# Stepwise mutation of a minibinder against a TetR/AcrR family regulator

The target was a TetR/AcrR family transcriptional regulator from Actinomycetes, and the binder was an 82-residue miniprotein. All structures and binding effects described here were predicted by a model, and none is an experimental finding.

Target sequence: MTYEAATLYRRFPTRASLVTEAFAEQLARCVAILDAALEDPDPWRGFCSVIEKVCAMQATDRGLTAAFLSQFPEAVDYERARTHAENSLARLVQRAKDGGQLRDDFDPADVTLLLLANSGIVGDSHQVSLAASRRLVAYLLQSFRAGHHEALPPPPPLALHHIHRPPPRR

Starting binder: MSKEEKDLEKAEKLLEALLEVFDELQKKAKKSGDSGSSTIPKEALKKFKKLNKSFKKNPAVQKNPLFKSFAKIFDELFEDLE

Folding the sequences together gives this model.
């Protein structure tokens, strides 16, 4: 049996297109989480649900998504999903601030910081990693509530693409 | 290094090797399109199939959703090859 060369190229024109399809389920879940949160009439609940669900996904992945995305940062379909995620997160943050429930000095970089911190959780098992993640997220969400009296240090220049920490491209 | 870490490292190496074979197959497919020939060499397909069998048997692949997604894609390609 022989495989037609044109069929392979048509299906996956680039390595990036193959990588994009492999991530499709995870990307679709992230999009659905964001879209559902934007439809939540309670801006704080919507914001918290995104953080809780995405961090749970990250903890069960055990860092593998970040490792592979650092090798394939230029996938076109992946970039569109990331841009949608960045825009949706900015809207969720602003809605929660406008509702008076999220602290005014919260910065989008704080989402990236949270995800970086959560990616460092390494338990002996899936269950331990998930339990640790849930506890960390609970601490952080409580600290994000409006009504804090002390200013935070300035936010670092971080964006969502920093969660993969890729080497410089040539 | 723990057993889980060894399994993960091996799975990563197998995936890298699969992607390298994919790159070679894709380069040959692109050149074949230019010449009008479209047959993929049996030796490259046999290597790809052998690597994917080892990848799928790896315990880290069986436990990780991302590795499972890659394995599914490679299986779909093999269904087209068979």
């Amino acid at each position: 049996m022989t495989y037609e060369a044109a069929t392979l190229y048509r299906r996956f024109p680039t390595r990036a297109s193959l990588v994009t399809e492999a991530f499709a389920e995870q990307l679709a879940r992230c999009v659905a989480i964001l879209d559902a949160a934007l439809e939540d009439p309670d801006p704080w609940r919507g914001f918290c649900s995104v953080i809780e669900k995405v961090c749970a996904m990250q903890a069960t992945d055990r860092g593998l998504t970040a490792a592979f995305l650092s090798q394939f940062p230029e996938a076109v379909d992946y970039e569109r999903a990331r841009t949608h995620a960045e825009n949706s997160l900015a809207r969720l943050v602003q809605r929660a601030k406008d509702g008076g429930q999220l602290r005014d000095d919260f910065d989008p970089a704080d989402v990236t910081l949270l995800l970086l911190a959560n990616s460092g959780i390494v338990g002996d098992s899936h269950q331990v990693s998930l339990a640790a993640s849930r506890r960390l997220v609970a601490y952080l969400l409580q600290s994000f509530r409006a009504g804090h009296h002390e200013a935070l240090p300035p936010p670092p220049p971080l964006a969502l693409h920093h969660i993969h920490r890729p080497p410089p491209r040539r | 290094m723990s057993k889980e870490e060894k399994d993960l490292e091996k799975a990563e190496k197998l995936l890298e090797a699969l992607l390298e074979v994919f790159d070679e197959l894709q380069k040959k497919a692109k050149k074949s399109g230019d010449s009008g020939s479209s047959t993929i060499p049996k030796e490259a397909l046999k290597k790809f199939k052998k690597l994917n069998k080892s990848f799928k048997k790896n315990p880290a692949v069986q436990k990780n959703p991302l590795f499972k997604s890659f394995a599914k894609i490679f299986d779909e390609l093999f269904e087209d090859l068979e």

The binder lay against the target mainly through helices 1 and 4. On helix 1, Phe22 packed among target Leu8, Phe12 and Leu18, while Asp23 formed a salt bridge with target Arg15. On helix 4, Leu66, Phe67 and Phe70 covered a largely nonpolar surface that included target Ala22, Phe23, Leu64 and Phe68.

Each step mutated the best binder so far, called the reference. Residues belong to the binder unless marked as the target's.

## Step 1: Leu19 to Ile, Gln26 to Glu, Phe70 to Met

In helix 1, Leu19 touched target Arg15, and Gln26 hydrogen-bonded to the backbone of target Phe12 and Pro13. Phe70 lay against target Leu18, Val19 and Ala22.

Our model estimated that these mutations greatly diminished binding. No reliable complex emerged, so contacts could not identify the cause. One possibility is that Glu, lacking the amide hydrogen donor of Gln, placed an unpaired charge against the target backbone.

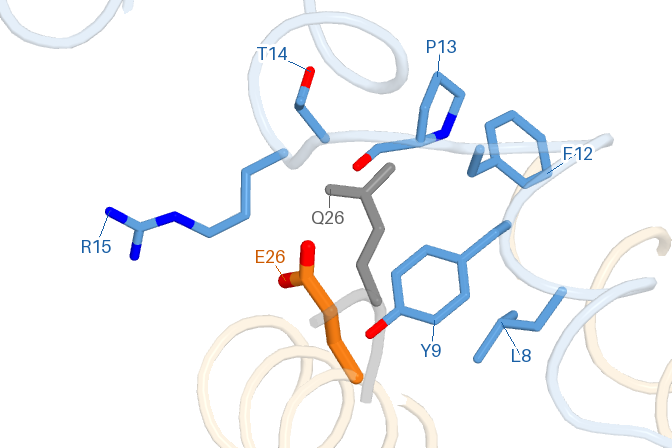
Gln26 to Glu near target Tyr9, Phe12 and Pro13, with the old side chain gray, the new one orange and target residues blue. Each close-up shows one of several predicted models, with close polar atoms joined by dashes; the description keeps to bonds found in a majority of the models.

## Step 2: Leu66 to Gln, Phe70 to Val

Both sites lay in helix 4, where Leu66 contacted target Phe23 and Phe68, one turn from Phe70.

This pair was expected to weaken the complex severely. The binder again had no dependable placement. Making one side chain polar and shrinking the other plausibly removed too much hydrophobic contact.

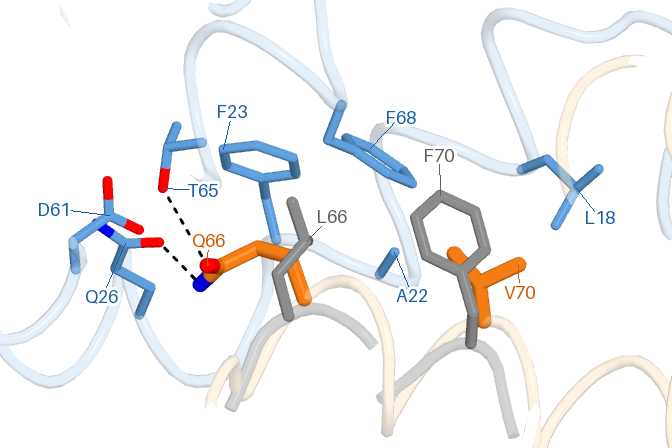
Leu66 to Gln and Phe70 to Val near target Leu18, Ala22, Phe23 and Phe68.

## Step 3: Leu19 to Phe, Pro65 to Leu

Leu19 rested on target Arg15, while Pro65, at the start of helix 4, only grazed target Gln26.

With these mutations, the binder was predicted to bind better, and it became the reference. Phe19 reached target Leu18 and Phe68 as well as Arg15, and Leu65 made a backbone hydrogen bond to target Gln26. Phe70 gained target Phe68, although it, Ile73 and Phe74 lost target Leu18. The larger ring may have filled the interface better, but either mutation could have been responsible.

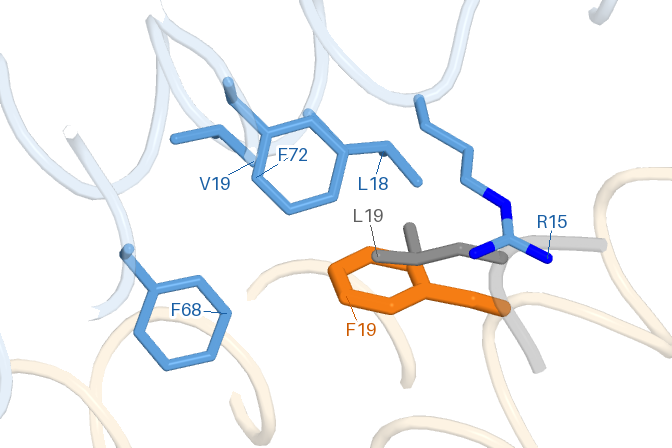
Leu19 to Phe near target Arg15, Leu18 and Phe68.

## Step 4: Gln26 to Met, Leu65 to Phe, Phe70 to Gln

Gln26 and Leu65 each supplied a hydrogen bond, and Phe70 touched target Val19, Ala22 and Phe68.

In simulations, this variant was predicted to bind about as favorably as the reference, which was retained. Met26 packed against target Leu8 and Tyr9, and Phe65 against target Glu25, Gln26 and Arg29. Gln70 hydrogen-bonded to the backbone of target Leu18. Gains may have offset losses, and position 70 apparently did not require a ring in this setting.

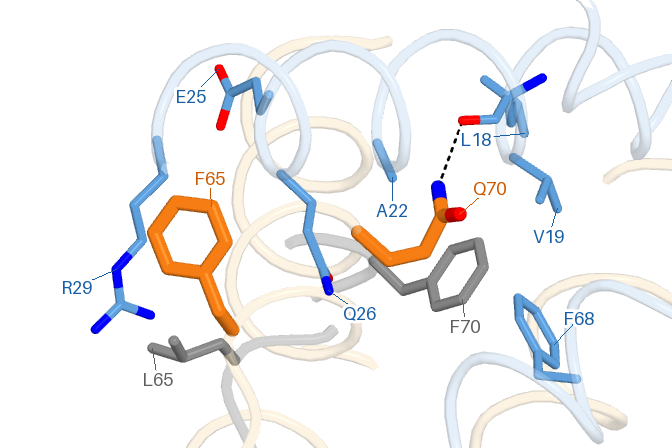
Phe70 to Gln and Leu65 to Phe near target Leu18, Ala22, Glu25 and Arg29.

## Step 5: Ser69 to Ala, Asp80 to Glu

On helix 4, Ser69 hydrogen-bonded to target Glu25, and Asp80 paired with target Arg11.

Our model estimated that binding hardly changed, so the reference stood. Ala69 rested against target Ala22 and Glu25, while Glu80 scarcely reached the target. Both original polar interactions seemed dispensable, perhaps because water competed for them.

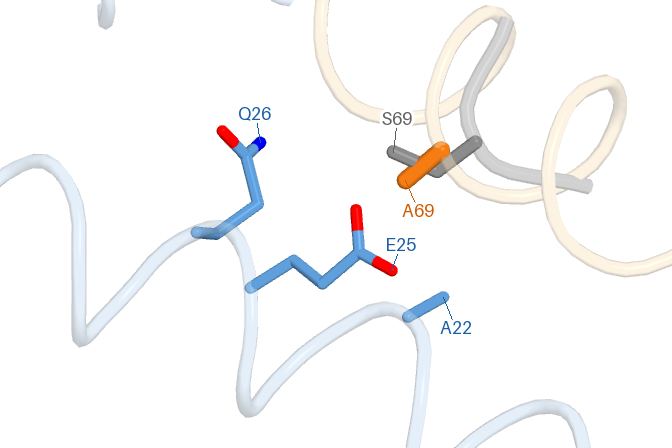
Ser69 to Ala near target Ala22, Glu25 and Gln26.

## Step 6: Glu16 to Arg, Phe19 to Gly, Glu76 to Ser

Glu16 in helix 1 and Glu76 in helix 4 formed salt bridges with target Arg15 and Arg11, respectively. Phe19 touched target Arg15, Leu18 and Phe68.

These mutations were expected to weaken the complex and were discarded. Arg16 found no lasting partner, Gly19 made only a backbone hydrogen bond to target Arg15, and Ser76 hydrogen-bonded to target Arg11. Losing the ring and reversing a charge beside target Arg15 were both plausible costs.

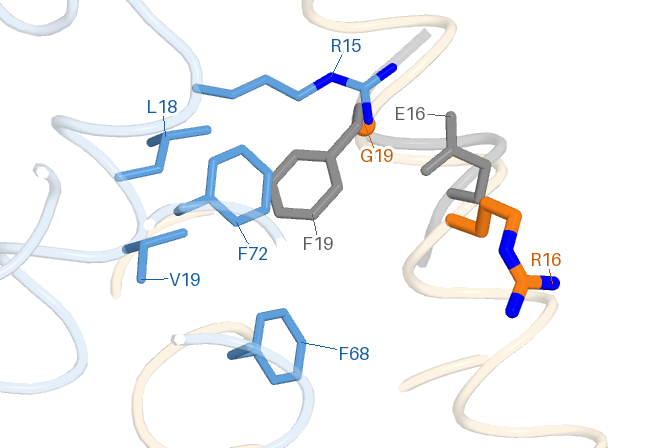
Phe19 to Gly and Glu16 to Arg near target Arg15, Leu18 and Phe68.

## Step 7: Ser38 to Glu, Leu66 to Asp

Ser38, in a loop, hydrogen-bonded to the backbone of target Thr2. Leu66 sat among target Ala22, Phe23, Leu64 and Phe68.

With this pair, the binder was predicted to bind far worse, and the reference stayed. No credible arrangement was found. Burying a carboxylate among nonpolar groups is costly, making Asp66 the likelier cause.

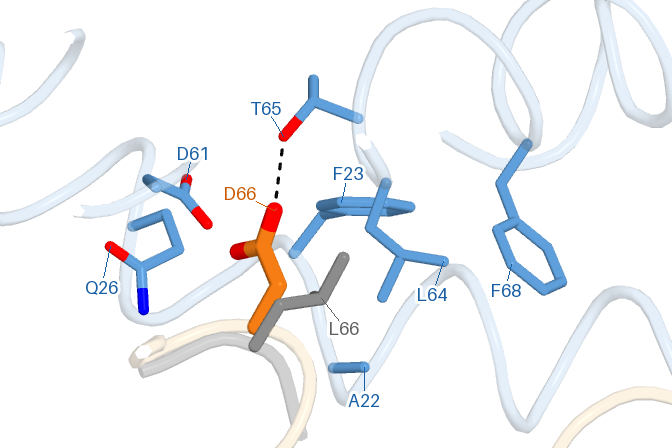
Leu66 to Asp near target Phe23, Leu64 and Phe68.

## Step 8: Leu15 to Ile, Ala29 to Phe

In helix 1, Leu15 contacted target Phe68, and Ala29 contacted target Ala5.

In simulations, this variant was predicted to bind more favorably, and it became the reference. Ile15 kept the same partner, while Phe29 extended to target Leu8 as well. The added nonpolar surface may have helped, though neither mutation was tested alone.

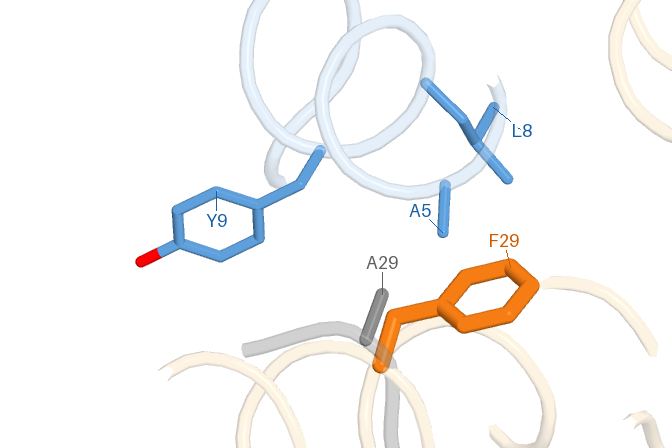
Ala29 to Phe near target Ala5, Leu8 and Tyr9.

## Step 9: Asp23 to Pro, Leu81 to Met

Asp23 paired with target Arg15, and Leu81, at the end of helix 4, touched target Leu8.

Our model estimated that these mutations sharply diminished binding, and they were dropped. Neither new residue held a steady contact, and Gln26 lost target Phe12 and Pro13. Proline probably distorted helix 1 besides removing the salt bridge.

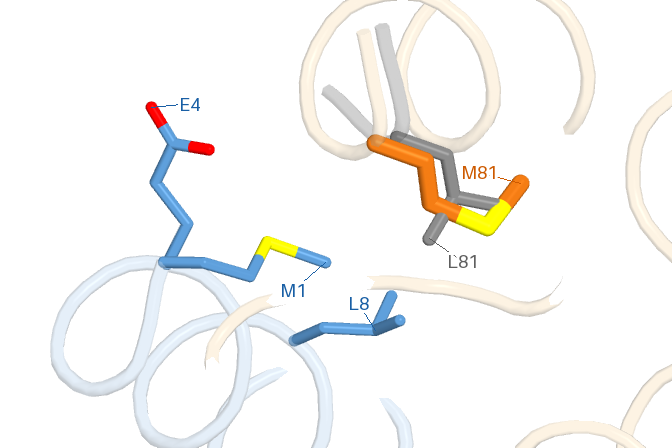
Leu81 to Met near target Met1, Glu4 and Leu8.

## Step 10: Asp23 to Glu, Gln26 to His, Lys63 to Thr

Asp23 engaged target Arg15, Gln26 met target Tyr9, Phe12 and Pro13, and Lys63 in helix 3 touched target His126.

This set was expected to leave the complex about as stable, and it was not adopted. Glu23 preserved the salt bridge, His26 kept the packing without the hydrogen bond, and Thr63 still touched target His126. Largely conserved contacts likely explained the tolerance.

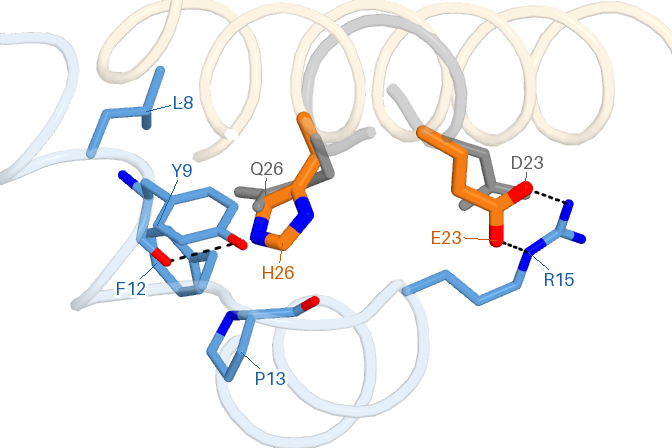
Gln26 to His and Asp23 to Glu near target Tyr9, Pro13 and Arg15.

## Step 11: Leu8 to Lys, Phe22 to Tyr

In helix 1, Leu8 lay against target Leu64, and Phe22 against target Phe12, Thr14 and Leu18.

With these mutations, the binder was predicted to bind about equally well, leaving the reference in place. Lys8 and Tyr22 kept most of the packing and hydrogen-bonded to the backbone of target Arg62 and Phe12, respectively. The new bonds may merely have repaid the cost of taking polar groups out of water.

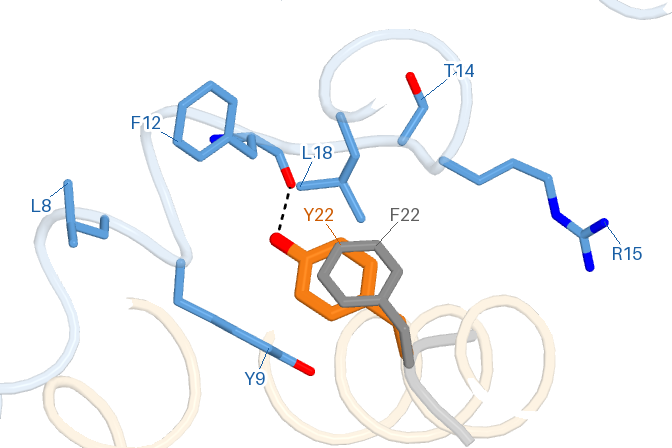
Phe22 to Tyr near target Phe12, Thr14 and Leu18.

## Step 12: Ile40 to Lys, Asp80 to Glu

Ile40, in a loop, touched target Met1, while Asp80 paired with target Arg11.

In simulations, this variant was predicted to bind about as favorably as the reference, and it was set aside. Lys40 only brushed target Met1. Glu80 packed against target Leu8 but approached the like-charged target Glu4. These peripheral contacts seemed to matter little.

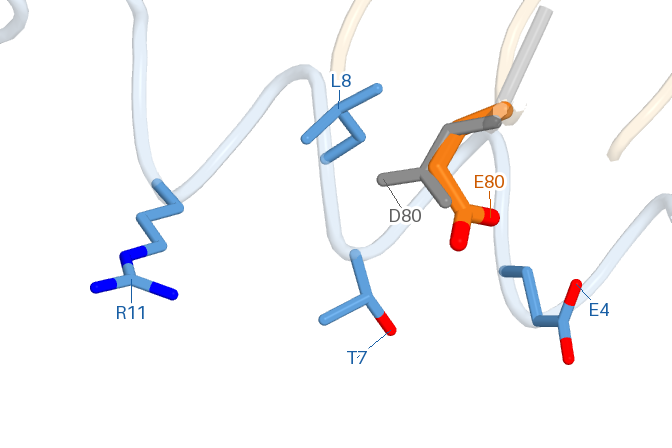
Asp80 to Glu near target Glu4, Leu8 and Arg11.

## Step 13: Phe22 to Tyr, Lys63 to Gln, Glu76 to Arg

Phe22 contacted target Phe12, Thr14 and Leu18, and Lys63 touched target His126. Glu76 by now made little contact with target Arg11.

Our model estimated that these mutations boosted binding, and the variant became the reference. Tyr22 hydrogen-bonded to the backbone of target Tyr9 and Phe12, Gln63 stayed on target His126, and Arg76 packed against target Leu8. Phe78 and Asp80 gained target Tyr9 and Ala6, respectively. Since Tyr22 had brought no evident gain in step 11, closer seating of helix 4 may have contributed.

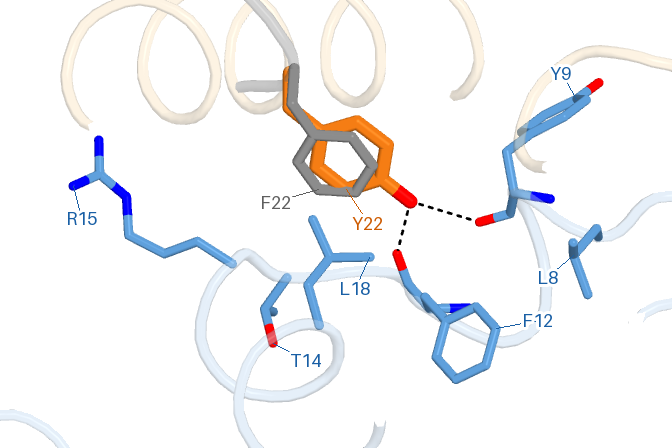
Phe22 to Tyr near target Tyr9, Phe12 and Leu18.

## Step 14: Leu66 to Lys, Phe78 to Val

On helix 4, Leu66 contacted target Ala22, Phe23, Gln26 and Phe68, and Phe78 contacted target Tyr9.

This pair was expected to weaken the complex and was rejected. Lys66 formed a salt bridge with target Asp61 but left target Ala22 and Phe68, while Val78 held no stable contact. The binder shifted, separating Glu16 from target Arg15. The new ion pair apparently could not make up for these losses.

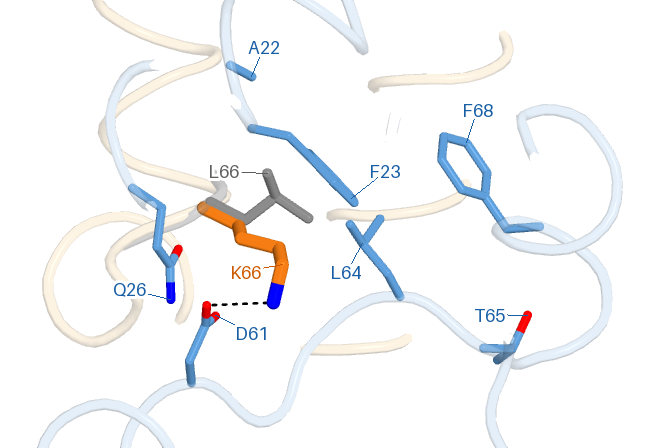
Leu66 to Lys near target Phe23, Asp61 and Phe68.

## Step 15: Tyr22 to Phe, Gln63 to Asn

Tyr22 made two hydrogen bonds to the target backbone, and Gln63 rested on target His126.

With these mutations, the binder was predicted to bind about equally well, so the reference remained. Phe22 lost both bonds but regained target Thr14, and Asn63 kept its partner. The tyrosine hydroxyl therefore appeared optional.

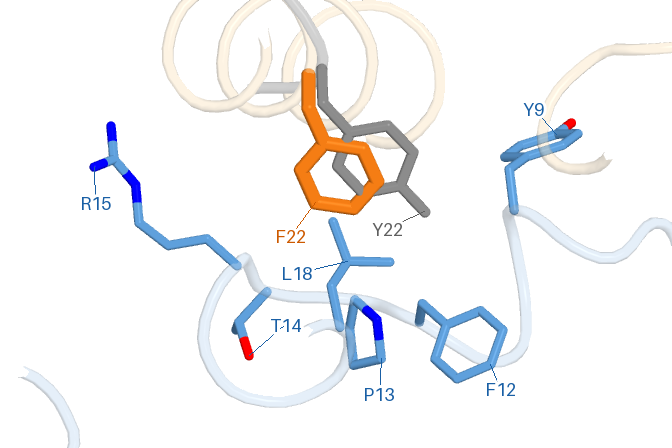
Tyr22 to Phe near target Tyr9, Phe12, Thr14 and Leu18.

## The final design and the target's preferences

The best design came from step 13. It carried Leu15 to Ile, Leu19 to Phe, Phe22 to Tyr, Ala29 to Phe, Lys63 to Gln, Pro65 to Leu and Glu76 to Arg. Its interface was modelled with confidence, and its predicted binding far exceeded that of the starting design.

Final binder: MSKEEKDLEKAEKLIEALFEVYDELQKKFKKSGDSGSSTIPKEALKKFKKLNKSFKKNPAVQQNLLFKSFAKIFDRLFEDLE

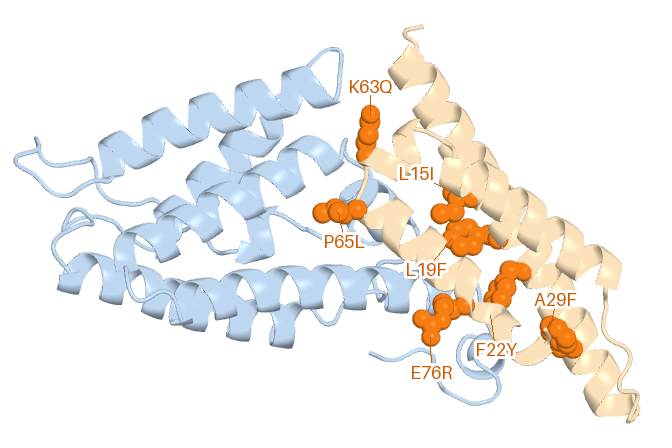
The final complex, with the target pale blue, the binder pale orange and side chains that differ from the start shown as orange spheres.

The predictions favored a hydrophobic center, with Phe19, Leu66, Phe67 and Phe70 gathered around target Phe68 and its neighbors. They also favored acidic residues at 16 and 23 facing target Arg15, Phe or Tyr at 22 against target Phe12 and Leu18, and bulky nonpolar residues at 29 and 78 near target Tyr9. Position 26 accepted uncharged Gln, Met or His, while 40, 63, 69 and 80 tolerated the substitutions tried.

Every variant with a polar or charged residue at 66 had weaker predicted binding. Proline at 23, Glu at 26, Ile or Gly at 19, and Met or Val at 70 also appeared only in disfavored variants. Because mutations always came in groups, these are choices to avoid provisionally.